# Nanobody recognition of a glycosyltransferase family 2 protein

The site on this glycosyltransferase family 2 protein posed a problem of mixed chemistry. Nonpolar side chains from helices and strands lay among lysines, acidic residues and an arginine, so a nanobody had to cover greasy surface while accommodating the charges beside it. None of the nanobodies described here was made or assayed, and every structure and effect on binding is a prediction.

Target sequence: MISAVIPAYNEEETIADILERTKKFVDEIIVVDDASSDRTSLIARNLATKVIKNNKNLGQLRSLKRGFTFASGEIIVNLDADGEHNPEDIPKLIKPILENKANLVLGKRETVFIRPSERLIDYLVKLKTGIFYDSGTGFRALRRDLALRLKLEGLCVCGILVLEALKLGARITQIPITTNSSKRNRKILWSHIFQLFYVFKEMIYL

Starting nanobody: QVQLQESGGGLVQPGGSLRLSCAASGTSISNHVLGWYRQAPGKERELVASIITKRFSLYAESVEGRFTISRDNVKNTLYLQMNSLKPEDTAMYYCRDWYTESWGQGTQVTVSS

Here is the predicted structure of the unmutated complex.
Amino acid sequence: MISAVIPAYNEEETIADILERTKKFVDEIIVVDDASSDRTSLIARNLATKVIKNNKNLGQLRSLKRGFTFASGEIIVNLDADGEHNPEDIPKLIKPILENKANLVLGKRETVFIRPSERLIDYLVKLKTGIFYDSGTGFRALRRDLALRLKLEGLCVCGILVLEALKLGARITQIPITTNSSKRNRKILWSHIFQLFYVFKEMIYL
Amino acid sequence: QVQLQESGGGLVQPGGSLRLSCAASGTSISNHVLGWYRQAPGKERELVASIITKRFSLYAESVEGRFTISRDNVKNTLYLQMNSLKPEDTAMYYCRDWYTESWGQGTQVTVSS
């Protein structure tokens, strides 16, 4: 069984399309509604297998971790609800897991601008690991047993998810994906500065 | 206890066809990710085909258009129809259930003139 885990916050404009397209490639869709104030949860209940609503806004990282605990599939795909990702790329992300070549597959963003502060995190990870990962990608596939062991201690996934997975012995590969323009404001850079604390912490134990 | 039993292997000439079967017992496979894998002598085990969902199957590039994976939920059996066989398809073929992490014992396919 394949489970999709989709964290969402105020995505009423895009969530229906993402869920309908995702349904073609997975057996189960779990939406984690991060205390949305719009119609996100109402729309999701018509299209998802499960909708888990947080009591308050916990952020994307905590919502993702929570969603992993509700997934029943032996393979988990996670993607964002904002229309940036193309669910039609799901088969490309699952394939290396089925080939037993990877436990974690990152959707590598090749056609969009990535903030310099996010790239800095990726370069620091490269200095430690020898590999340049797109660690801040929101589109990935992983085995459920790995997903359940991730603590996800940080402000965002960037750097942390990859470093934690490596410490757990995960085999990580990357697959190029295409992305769409997002309607979200992408000017939140200060979280990446504070994220460096968590990245350095994880690198010490690597 | 989960058991997977492959059958249908054998010796066949290039261009021939075989149908492999994987009978499952101890579990229902109807909602599981299932796959066929093969291992040639001296090589690593590789994915041949997988049923991912009710509507979606994935194939290795080397077998696409020649092999067809299918499942019979009534017989609790996974199939691999192999057409236009080539010498490069010679391997031990295994079925896998991803939910139980179970492997079958394998069935040999040999393609030679």

Residues are numbered sequentially along each chain, rather than by an antibody convention. Each trial altered the nanobody and was compared with the parent, the best design up to that point.

Trial 1. The substitution L58I changed a CDR2 leucine that rested against the target's helical residues P91 and K95. It was expected to make little difference, and the parent was kept. The isoleucine reached K95 but not P91, and a backbone hydrogen bond between nanobody N31 and target M1 disappeared. In this setting, the two isomers appeared to serve about equally well.

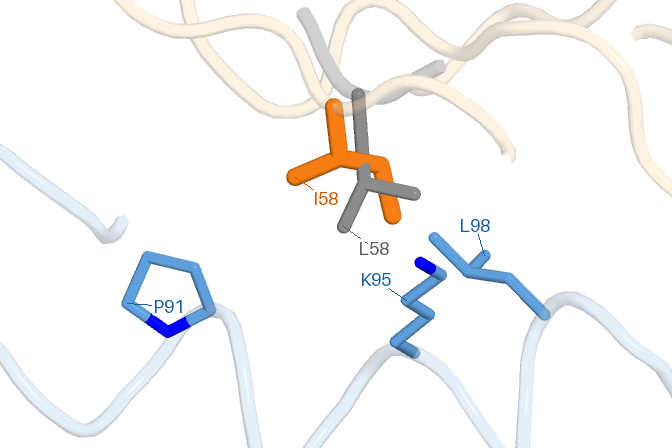
L58I is shown near P91, K95 and L98, with the old side chain gray, the new one orange and the target's residues blue. Only one of the repeated predictions is pictured each time, with dashes for its possible hydrogen bonds; the discussion ignores those that don't recur across predictions.

Trial 2. N31F, L58D and Y99F were introduced together. N31 in CDR1 had bonded to the backbone of target M1, L58 had touched P91 and K95, and Y99 in CDR3 had lain against E74. The combination was expected to hurt greatly, and the complex could not be modelled reliably. Replacing a nonpolar contact with a carboxylate at position 58 may have been costly, but no single substitution could be blamed.

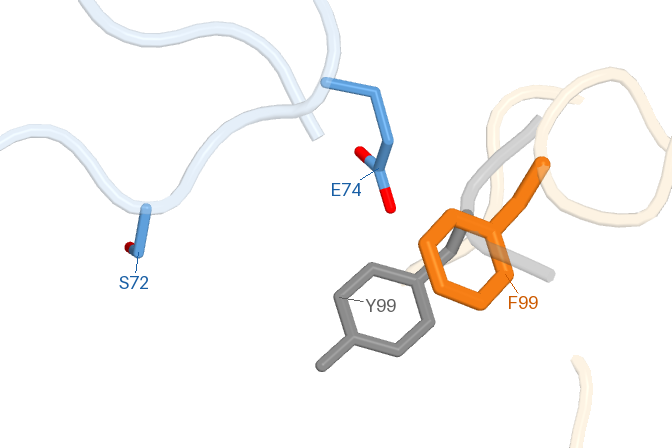
Y99F is shown beside target S72 and E74.

Trial 3. I52R placed arginine in CDR2 where isoleucine had met the target's I2 and L98. This was expected to hurt severely. No trustworthy binding arrangement emerged, plausibly because a long, charged side chain would have had to shed water to occupy a hydrocarbon patch.

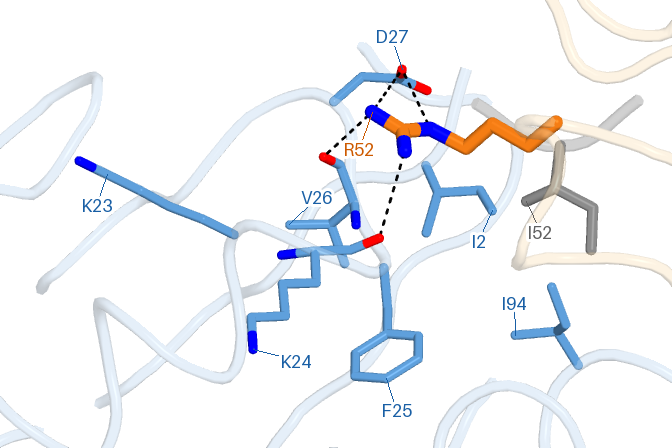
I52R is shown with target I2, I94 and the stretch from K23 to D27.

Trial 4. L58Y put an aromatic ring in place of the leucine touching target P91 and K95. The substitution was expected to hurt, and it left the nanobody's placement uncertain. A broad, rigid phenol may have fitted this helical surface less well than a compact aliphatic group.

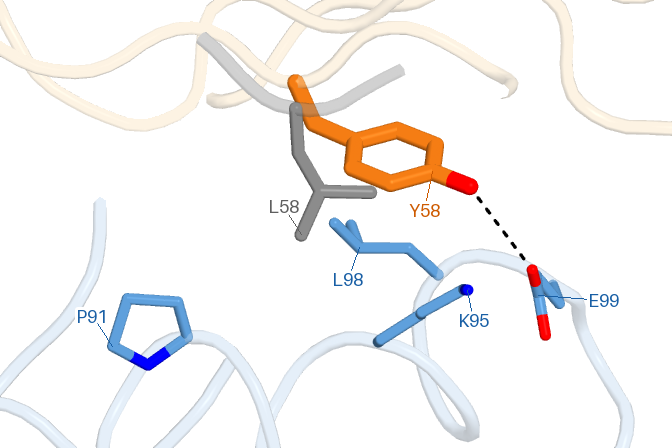
L58Y is shown near target P91, K95, L98 and E99.

Trial 5. N31I replaced the CDR1 asparagine whose backbone bonded to that of target M1. Predicted binding was essentially unchanged, and the parent stayed. Isoleucine kept the same hydrogen bond, which made chemical sense for an interaction that used no side-chain atoms.

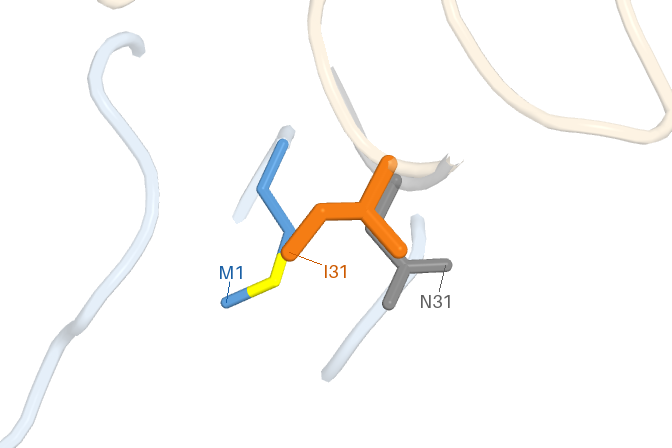
N31I is shown next to target M1.

Trial 6. This trial combined V33I, L58I and Y99D. V33 in CDR1 had touched target M1, I2 and E74, with a backbone hydrogen bond to E74; L58 had met P91 and K95, and Y99 had met E74. Together the substitutions were expected to help, and the variant became the parent. I33 kept M1 and I2 and reached I75, giving up the E74 contacts. I58 touched P91 and K95, while D99 stayed against E74 and formed a hydrogen bond to the backbone of M1. Nanobody Y59 also gained a backbone hydrogen bond to K95. Fuller nonpolar contact and new polar links may both have contributed, though their shares could not be separated.

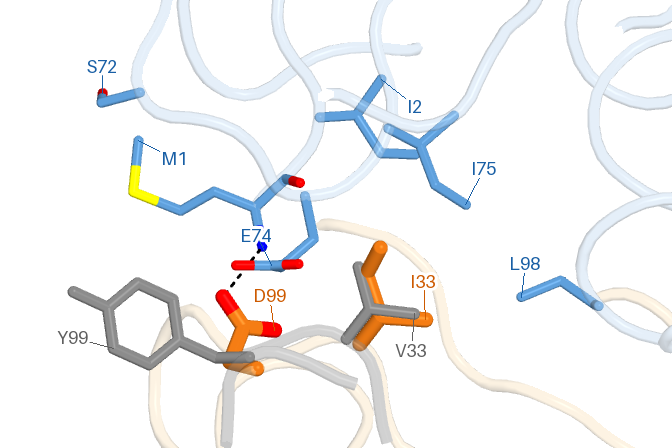
V33I and Y99D are shown with target M1, I2, S72, E74, I75 and L98.

Trial 7. S50Q, T53R and D99N came next. In CDR2, S50 had only grazed target L98, and T53 had lain against F25 and V26; D99 had engaged M1 and E74. The set was expected to hurt considerably and gave no dependable model of the complex. Crowding by the longer CDR2 residues or loss of the charge at position 99 could have been responsible.

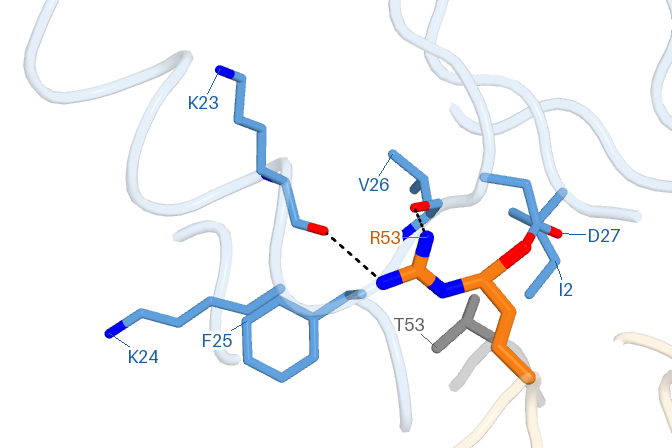
T53R is shown with target I2 and residues K23 to D27.

Trial 8. S50E, I58P and D99L altered the serine at the edge of target L98, the isoleucine on P91 and K95, and the aspartate bonded to M1. These too were expected to hurt badly, with no convincing bound structure. Each carried a chemical risk: glutamate brought charge near a leucine, proline constrained the backbone, and leucine had no side-chain group for hydrogen bonding. The trial could not distinguish among them.

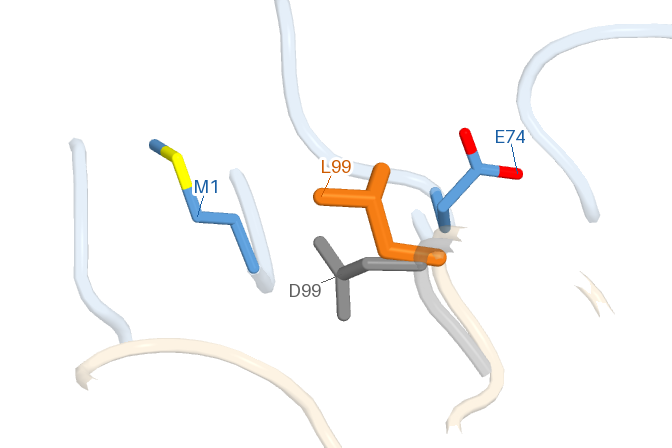
D99L is shown near target M1 and E74, with the variant laid onto the parent's pose.

Trial 9. W98Y exchanged one aromatic residue for another in CDR3, where tryptophan had contacted the target's I97, L98 and R143. The exchange was expected to help and was carried forward. Tyrosine gave up I97, retained L98, reached E74 and I75, and formed a hydrogen bond to R143. A phenol seemed well suited to this boundary, offering a ring to the nonpolar residues and a hydroxyl to the arginine.

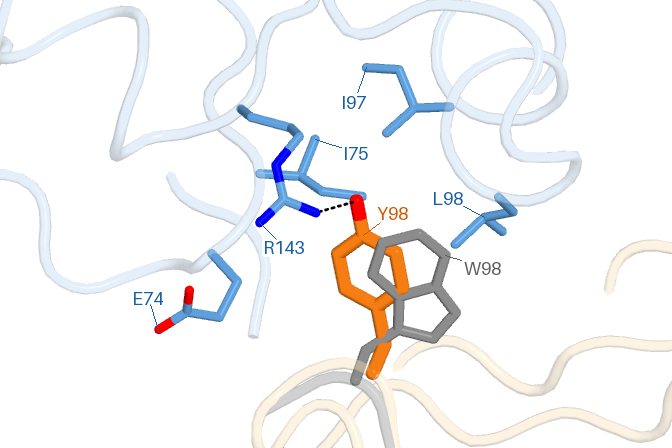
W98Y is shown among target E74, I75, I97, L98 and R143.

Trial 10. I58A trimmed the side chain lying against target P91 and K95 to a methyl group. The truncation was expected to hurt greatly, and the binding mode became uncertain. Alanine was probably too short to cover the proline ring and the hydrocarbon stem of the lysine.

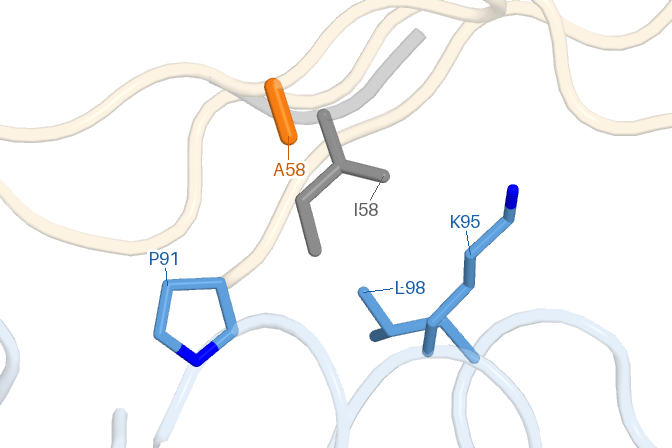
I58A is shown near target P91, K95 and L98.

Trial 11. I58L restored the original leucine in place of the isoleucine touching target P91 and K95. The reversal was expected to hurt, so isoleucine stayed. Leucine kept K95 but missed P91, although nanobody I52 gained contact with I94. Since the isomers had been comparable in trial 1, the preference apparently depended on the substitutions adopted since then.

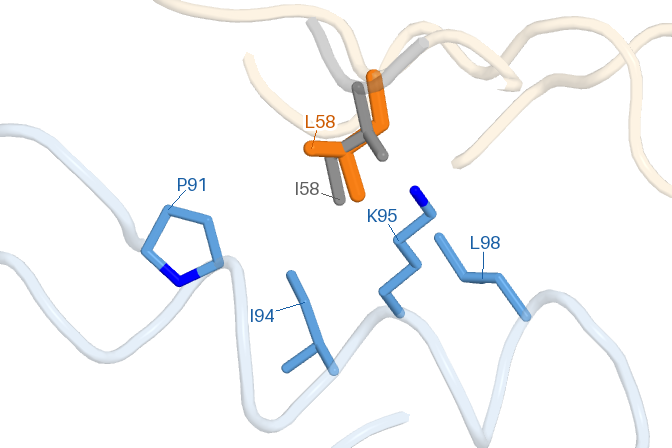
I58L is shown with target P91, I94, K95 and L98.

Trial 12. T53S removed a methyl group from the CDR2 threonine, which in the current parent lay against target D27. This was expected to help, giving a new parent. Serine formed a hydrogen bond to the backbone of K24 and touched F25 and V26. Nanobody I52 also reached P91, and nanobody K54 settled against D27 with a backbone hydrogen bond. The smaller residue may have let the loop seat more closely.

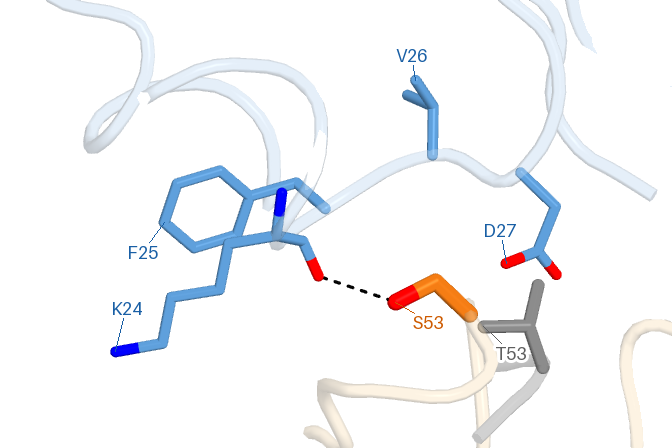
T53S is shown beside target K24, F25, V26 and D27.

Trial 13. F56L replaced the CDR2 phenylalanine that spanned target K24, F25 and P91. The substitution was expected to hurt substantially. Leucine touched only F25, while nanobody S53 lost its bond to K24 and its contact with F25, and K54 no longer rested against D27. The ring had probably both bridged the target's helices and steadied the surrounding loop.

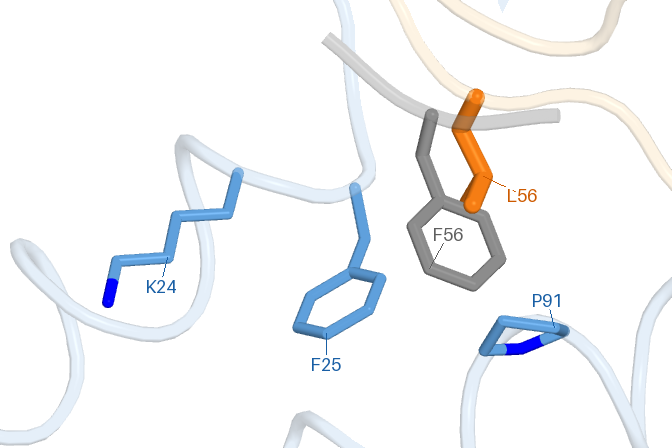
F56L is shown with target K24, F25 and P91.

Trial 14. I33Y introduced tyrosine where CDR1 met the target's M1, I2 and I75. It was expected to hurt severely, and no reliable complex was obtained. A spot that had accepted valine and isoleucine probably lacked room for a phenol.

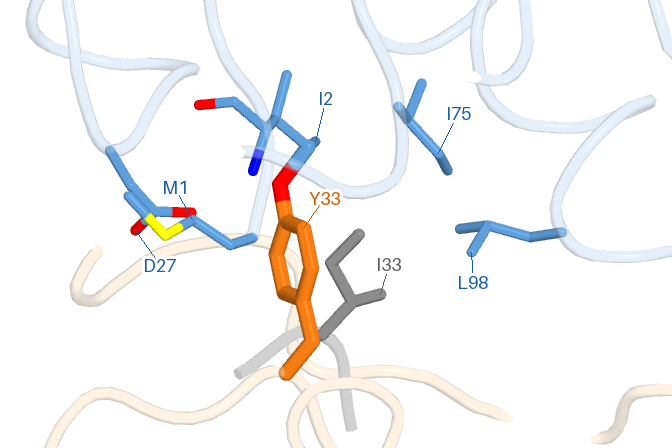
I33Y is shown with target M1, I2, D27, I75 and L98.

Trial 15. S50A, Y98K and D99E were combined. S50 had brushed target L98; Y98 had touched E74, I75 and L98 and bonded to R143; D99 had engaged M1 and E74. The combination was expected to hurt greatly. A50 still only brushed L98, and E99 kept the M1 bond but lost E74. K98 retained only the E74 contact and placed its positive charge near R143. In CDR2, S53 and R55 lost their links to K24 and K54 stopped resting against D27, although I52 gained I94 and I58 gained L98. Charge repulsion and loss of the ring were plausible causes, but neither was isolated.

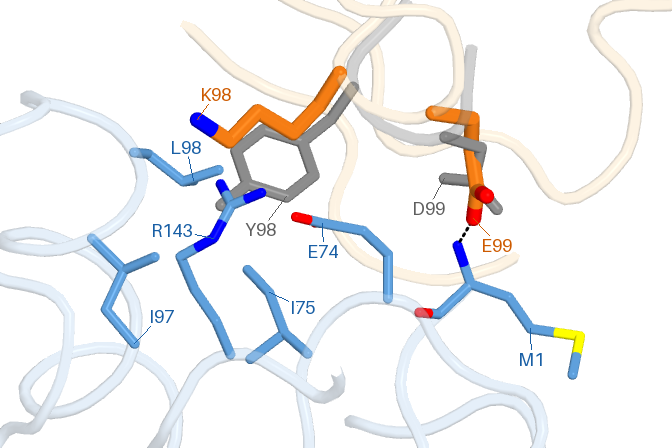
Y98K and D99E are shown with target M1, E74, I75, I97, L98 and R143.

The best design overall was that of trial 12, carrying V33I, T53S, L58I, W98Y and Y99D. It was predicted to bind far better than the starting nanobody, with a confidently modelled interface.

Final nanobody: QVQLQESGGGLVQPGGSLRLSCAASGTSISNHILGWYRQAPGKERELVASIISKRFSIYAESVEGRFTISRDNVKNTLYLQMNSLKPEDTAMYYCRDYDTESWGQGTQVTVSS

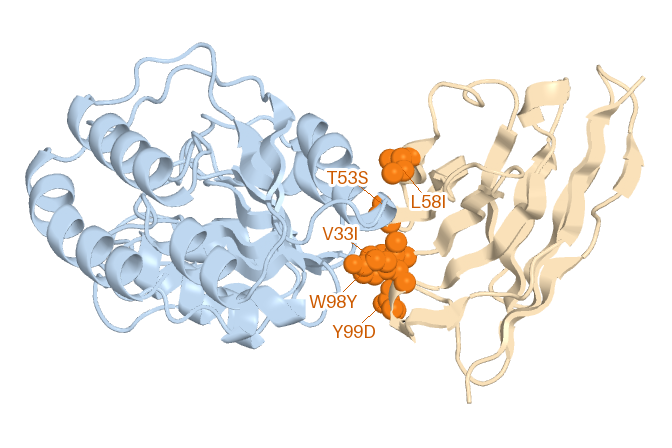
The whole final complex is shown with the target pale blue, the nanobody pale orange and the side chains that differ from the start as orange spheres.

For this target, the predictions favored branched aliphatic side chains on the nonpolar patches: nanobody I33 against M1, I2 and I75, I52 against I2 and P91, and I58 against P91 and K95. They favored a small hydroxyl residue at position 53 beside the target's K24 backbone, phenylalanine at 56 across K24, F25 and P91, and tyrosine at 98 between the target's L98 and R143. Aspartate at 99 bonded to the M1 backbone, though its benefit was never isolated. Nanobody Y37 and R96, bonded to the L98 backbone, and E101, in a salt bridge with R143, supported the modelled interface but were never varied, while position 31 tolerated isoleucine. The predictions argued against tyrosine at 33 or 58, arginine at 52, smaller side chains at 56 or 58 and, less certainly, a positive charge at 98.